Researcher: The target is a putative 3-methyladenine DNA glycosylase from Chloroflexia bacterium.

Target sequence: MTIAVVTGSRFERAWFARPTTEVATDLIGCLLISDLASGRTVGRIVETEAYCGPSDPASHSSWMRTKRVAAMARTPGLAYVYRSYGIHAMLNVVAKPDGDTGGILIRAVEPLAGLDLMVTRRGLASIPLLCTGPGRLCQAFGITLDDHGTDLVAGSRIWFEPGTPPAAISASGRIGITRGTEHQWRFFETGSRFVSGRRPGALPR

Starting binder sequence: DEDNTEGLSLSEKLDRVLAGIYRAFKDPETSEEDRRLYREMLIRLYERHRDQMTPEQIAEIFRLLRMG

Backbone model:
């Protein structure tokens, strides 16, 4: 049985207080768990992107530079949820290496448990489309702007656990950016059918 | 990029989901692993929503379980 086993084993805050790209790659293969009164959803992370603080020109809208956001960004292991263009929430994880802050966008997961909740929330049944993209996975997991600031270490709403390690990780340029394009800070499980960045006709950001 | 289903009732969403599962079961390219996930999904949809389902929706779940 390959259904993910949620163990309650959590990462400590120090695990997120590492270089942003290291946390982003280490999250590949980990479980994302979301627990609501409506039920639990579980997925295995297959795609992330690193955004490495104020020095990274691809960081959106100076989110790390505002006083309110900068105060939140000082605590590694918090969720930073923002709305992209349109209606979709985007889940980011705060990482805080020494002397810099960063965020990891969760871009795609392999759905593992709570698929009944996912299809109901998404209003569609296609398993490859449930969680293959940052907006899609948030809708499937019931993650909204109200989850901004959730503590992924100490809380019980959203968190990570170890999962099945990937056999191979690929890196590429980040999707939908026009600055900082030289950085290979999109990470994904090689060969996974759940990776989002392969949609034909997707428009750049 | 994805069909926007905001504004649909639970019953309308369930109809769309059941129709999608029917199409997946009819598709010869649907893998055995995905068929297993759809069967588990059908059971859990029934368990979670049976008090809010129409008799036609309940019948469709059991028809799909026999089919897939």

Modeller: Every structure and binding effect discussed here is computed rather than measured.

Researcher: Does mutating the binder with p.Val17Tyr, p.Met41Val and p.Arg48Val raise, lower or preserve binding?

Modeller: It lowers predicted binding sharply. In the parent sequence, binder Val17 and Met41 share a hydrophobic patch around target Val119, and binder Arg48 forms a salt bridge with target Asp116. The variant has no reliable placement. Crowding and lost charge pairing are plausible causes, but no mutation is isolated.

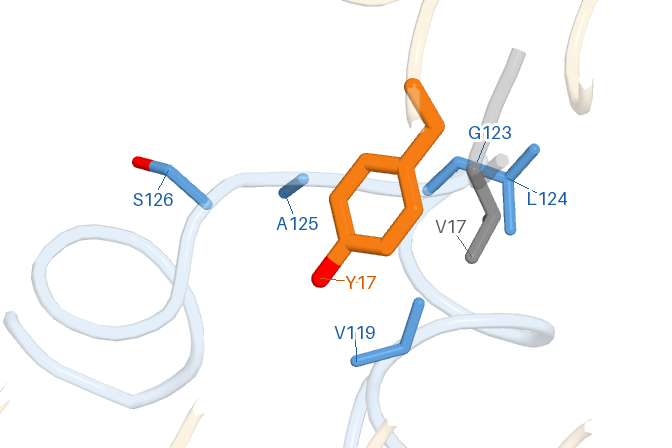
Binder p.Val17Tyr by target Val119, Gly123 and Leu124, with the old side chain gray, the new one orange and target residues blue. These views use one predicted model apiece and draw its polar contacts as dashes; the description keeps to bonds found in a majority of the models.

Researcher: Is p.Gly20Lys bad news for binding?

Modeller: Yes, very bad news in the prediction. Gly20, in the binder's first helix, just grazes target Ala125, and the variant finds no dependable binding position. There is probably too little room for lysine.

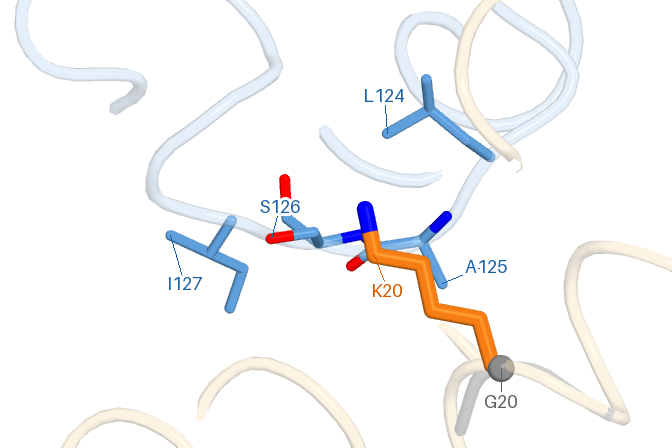
Binder p.Gly20Lys laid onto the parent's pose, by target Leu124, Ala125 and Ser126.

Researcher: Does p.Arg48Glu improve recognition of the target?

Modeller: No, predicted recognition worsens. Arg48, in the binder's second helix, pairs with target Asp116, hydrogen-bonds to the target's Ser38 backbone and rests against its Leu117. Glutamate only brushes Asp116, whose negative charge presumably repels it.

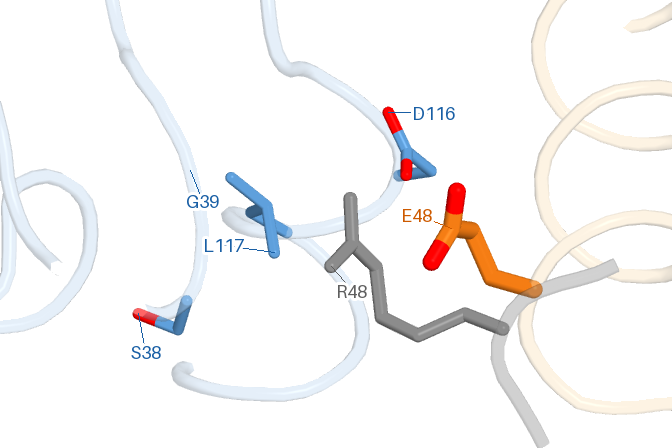
Binder p.Arg48Glu by target Ser38, Asp116 and Leu117.

Researcher: Would ordering p.Lys13Arg, p.Met41Ile and p.Arg44Ser together give me a better binder?

Modeller: Yes, a better one by prediction, and this becomes the parent sequence. Binder Arg13 keeps lysine's contact with target Gly123 and adds hydrogen bonds to the target backbone at Thr120 and Arg121. Binder Ile41 retains target Leu115 and Val119 but gives up Asp116 and Ile127. Binder Ser44 touches target Asp116, as arginine does. The credit belongs to the set.

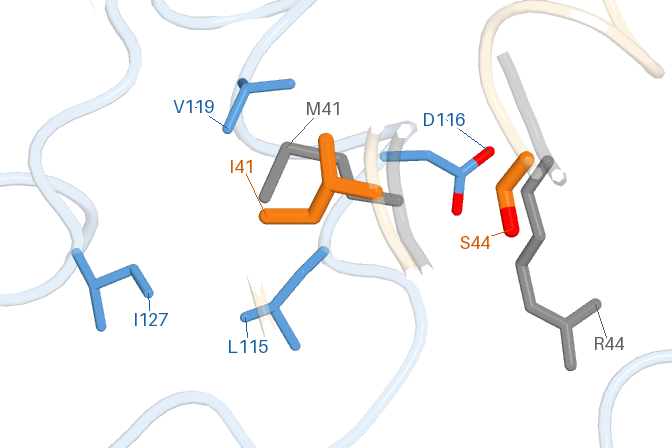
Binder p.Met41Ile and p.Arg44Ser by target Leu115, Asp116 and Val119.

Researcher: How does a variant with p.Glu2Gln, p.Asp34Pro and p.Ile41Asp rank against the parent sequence?

Modeller: Far below it in predicted binding, with no trustworthy pose. In the parent, binder Glu2 hardly meets the target, but binder Asp34 pairs with target Arg193 and touches Ile127. Proline may distort the second helix, and aspartate at binder position 41 would push a charge against hydrophobic target Leu115 and Val119. Their effects cannot be separated.

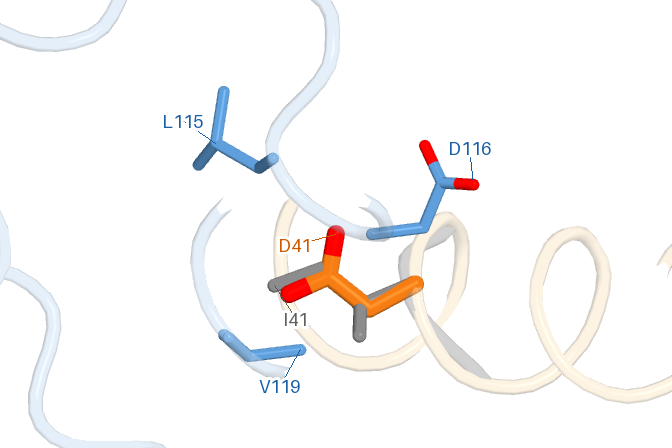
Binder p.Ile41Asp laid onto the parent's pose, by target Leu115, Asp116 and Val119.

Researcher: Does p.Glu40Val weaken binding?

Modeller: No, it strengthens predicted binding and is carried forward. Neither side chain at this second-helix position makes a lasting target contact. Elsewhere, binder Thr5 and Arg13 lose their packing against target Arg122 and Gly123, respectively. The contacts do not explain the gain.

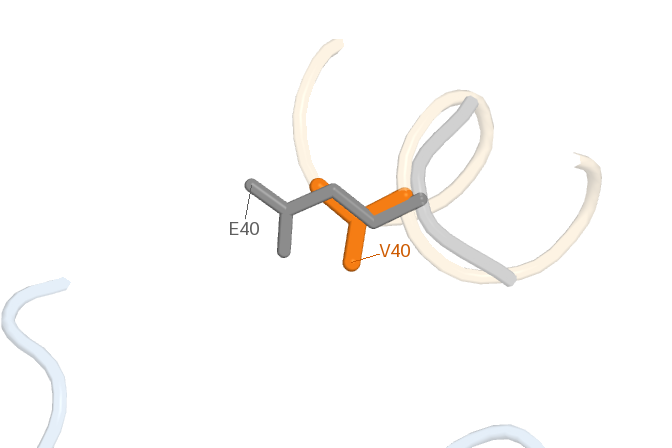
Binder p.Glu40Val, with no target residue near enough to draw.

Researcher: Does p.His49Asn raise, lower or preserve binding?

Modeller: It raises computed binding and joins the parent sequence. His49, in the binder's second helix, skims target Thr120, while asparagine has no persistent target contact, so the reason is unclear.

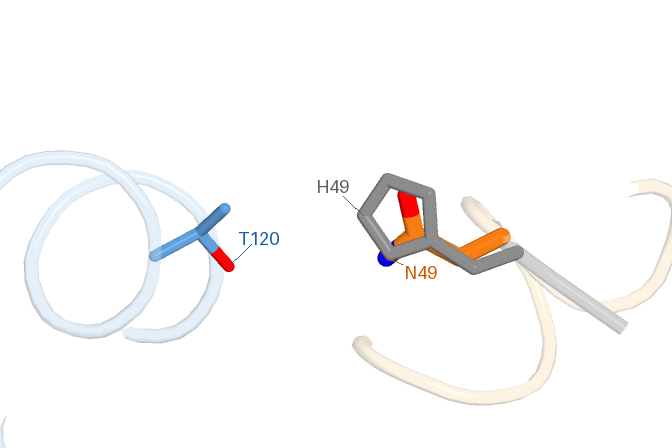
Binder p.His49Asn by target Thr120.

Researcher: Is p.Arg13His bad news for binding?

Modeller: Yes, it is predicted to be. Histidine at this first-helix position keeps the hydrogen bond to the target's Thr120 backbone and gains packing against its Gly123, but loses the bond to target Arg121. The short, rigid ring may fit awkwardly, though the contacts do not establish a cause.

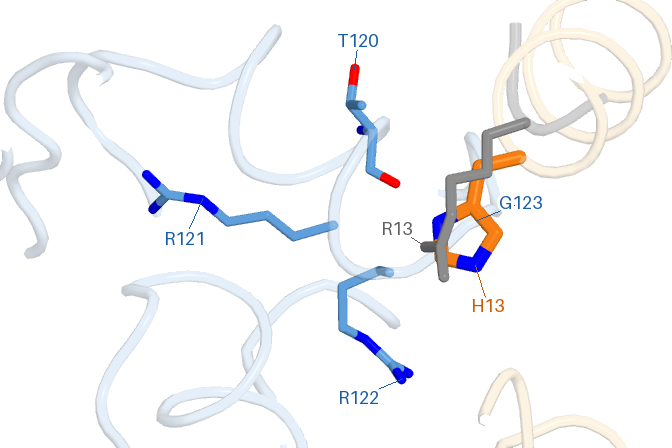
Binder p.Arg13His by target Thr120, Arg121 and Gly123.

Researcher: Does p.Leu37Arg improve recognition?

Modeller: No, modelled recognition is about the same, so the parent sequence stays. Both side chains reach from the second helix to target Ile127. Arginine adds a salt bridge with target Glu110 but approaches the positive target Arg193, and these effects may cancel. Binder Tyr38 also gains a hydrogen bond to the target's Ile127 backbone.

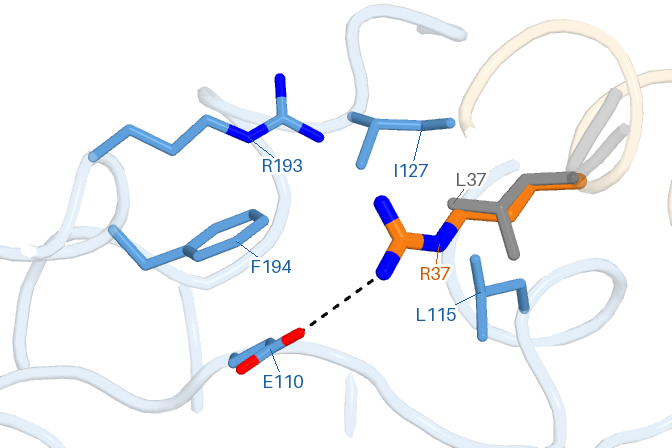
Binder p.Leu37Arg by target Glu110, Ile127 and Arg193.

Researcher: Would ordering p.Asp3Trp, p.Arg13Leu and p.Leu14Arg give me a better binder?

Modeller: No, a roughly equivalent one by prediction, and it is not kept. Binder Trp3 lies against target His88, Gly135, Arg136 and Gln139, whereas aspartate in that loop holds no steady contact. Binder Leu13 loses arginine's hydrogen bonds, and position 14 grazes target Thr120 either way. Binder Glu2 and Glu33 gain salt bridges, while binder Val17 loses target Gly123 and Leu124. Gains may offset losses.

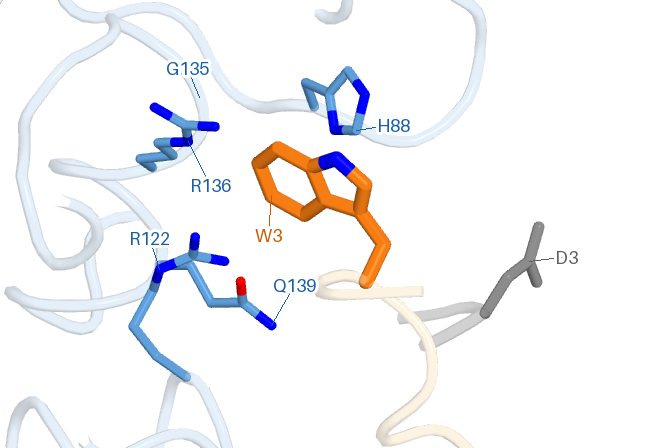
Binder p.Asp3Trp by target His88, Arg136 and Gln139, with the parent laid onto the new pose.

Researcher: How does p.Val17Met rank against the parent sequence?

Modeller: Far below it in predicted binding. Binder Val17, in the first helix, nestles against target Val119, Gly123 and Leu124, and methionine adds Thr120 and Ala125. Other contacts appear too, but binder Arg16 loses its hydrogen bond to target Gly123, and binder Leu45 leaves target Asp116. The longer side chain may shift the helices into a poorer fit despite touching more.

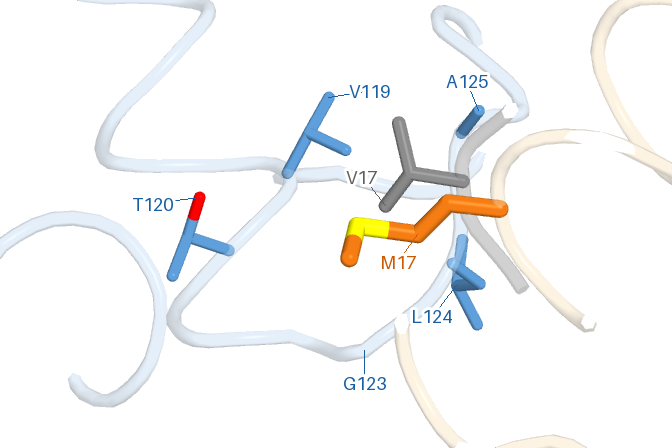
Binder p.Val17Met by target Val119, Gly123 and Leu124.

Researcher: Does p.Asp1Ile weaken binding?

Modeller: No, predicted binding looks unaffected, and the parent sequence stands. The binder's first residue trades glancing contacts with target His88, Arg122 and Arg136 for one with Arg205, suggesting that this loose end contributes little.

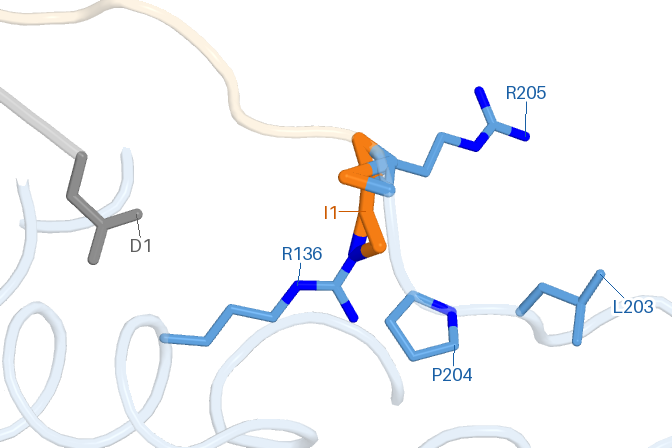
Binder p.Asp1Ile by target Arg136 and Arg205, with the parent laid onto the new pose.

Researcher: Does p.Arg13Val raise, lower or preserve binding?

Modeller: It roughly preserves predicted binding and is not adopted. Valine rests against target Thr120 without arginine's hydrogen bonds, and binder Val17 loses target Gly123. Those bonds therefore seem dispensable, and losing one cannot by itself explain the histidine result.

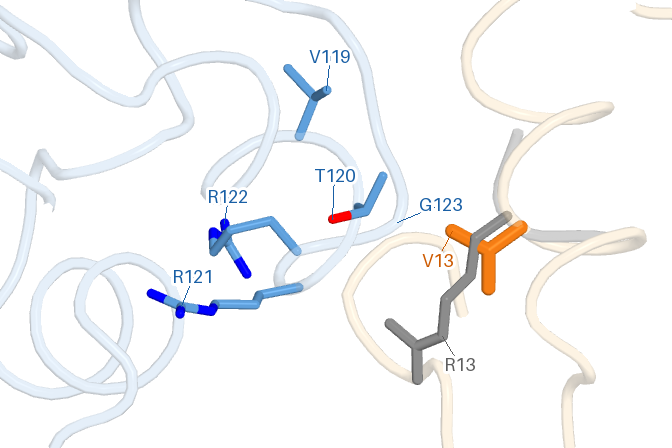
Binder p.Arg13Val by target Thr120, Arg121 and Gly123.

Researcher: Is p.Glu2Asp bad news for binding?

Modeller: No, neither good nor bad in the prediction, so glutamate stays. This loop residue keeps its charge and swaps a faint touch on target Ile87 for faint ones on Arg122 and Leu124, probably too marginal to matter.

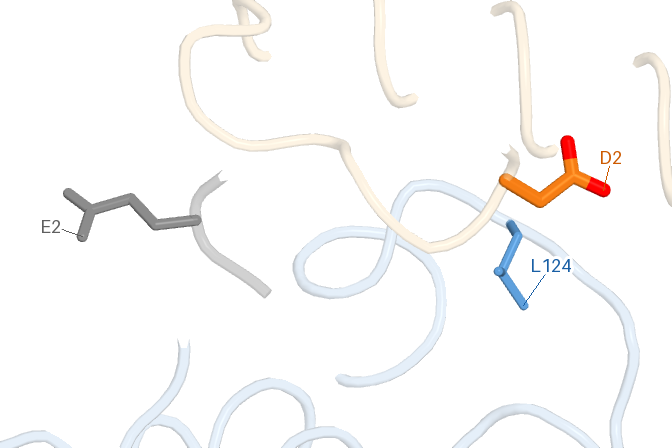
Binder p.Glu2Asp by target Leu124, with the parent laid onto the new pose.

Researcher: Does p.Leu37Phe improve recognition?

Modeller: No, predicted recognition worsens greatly. Binder Leu37 sits against target Ile127, while the variant has no convincing pose. Since flexible arginine is tolerated here, the trouble may be the ring's rigid width.

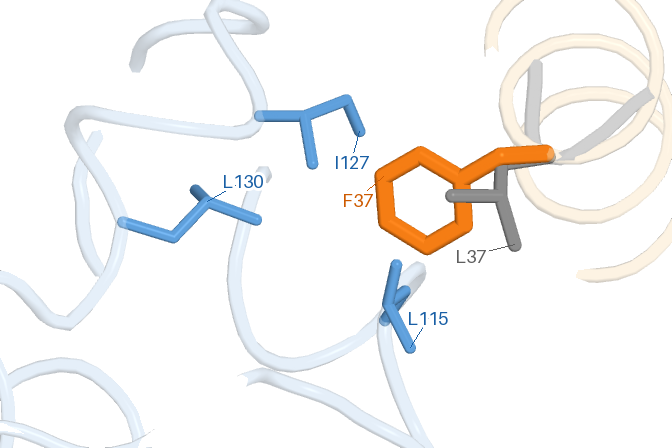
Binder p.Leu37Phe laid onto the parent's pose, by target Leu115, Ile127 and Leu130.

Researcher: Would ordering p.Leu10Ile, p.Tyr38Gln and p.Ile41Leu give me a better binder?

Modeller: No, a much worse one is predicted. Binder Gln38 keeps tyrosine's hydrogen bond to the target's Ala125 backbone but loses the ring's packing against Ala125 and Ile127. Binder Ile10 meets target Thr120 more fully, binder Leu41 adds target Asp116, and binder Ile21 gains target Ala125. However, binder Arg13 loses its bond to target Thr120, and binder Asp34 leaves target Ile127. The missing ring is a plausible cause, but is not isolated.

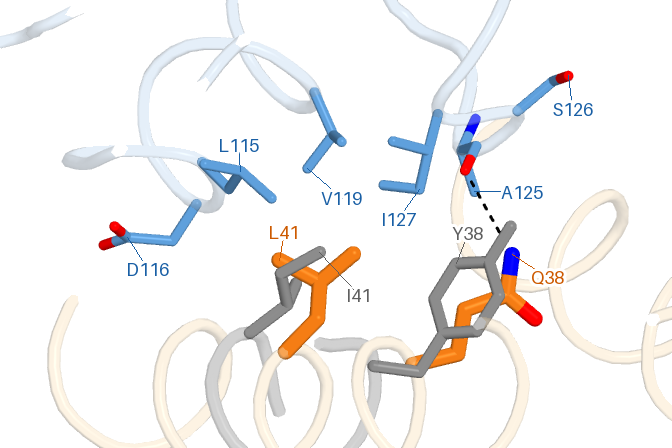
Binder p.Ile41Leu and p.Tyr38Gln by target Leu115, Val119, Ala125 and Ile127.

Researcher: Which design is best overall?

Modeller: The one carrying p.Lys13Arg, p.Glu40Val, p.Met41Ile, p.Arg44Ser and p.His49Asn. It is predicted to bind far better than the starting design, with a confidently modelled interface.

Final sequence: DEDNTEGLSLSERLDRVLAGIYRAFKDPETSEEDRRLYRVILISLYERNRDQMTPEQIAEIFRLLRMG

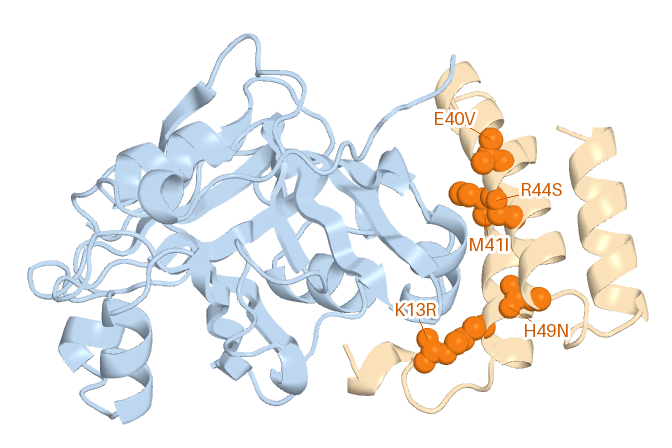
The final complex, with the target pale blue, the binder pale orange and side chains that differ from the start as orange spheres.

Researcher: What does this target want from a binder?

Modeller: The predictions favor closely fitted hydrophobic side chains: compact binder Val17 against target Val119, Gly123 and Leu124, branched binder Ile41 against target Leu115 and Val119, and binder Leu37 and aromatic Tyr38 against target Ile127.

Around these, they favor a positive binder residue 48 facing target Asp116. The best design also pairs binder Asp34 with target Arg193 and hydrogen-bonds to the target backbone through binder Arg13, Arg16 and Tyr38, although valine serves about as well at 13. Binder Val40 and Asn49 are favored without steady target contacts, while the mutations at the binder's first two positions, taken alone, change little.

In the binder, the predictions argue against methionine at 17, lysine in place of Gly20, phenylalanine at 37, histidine at 13 and a negative charge at 48. Charging position 41 or removing the ring at 38 also looks risky, though that evidence comes only from combined mutations.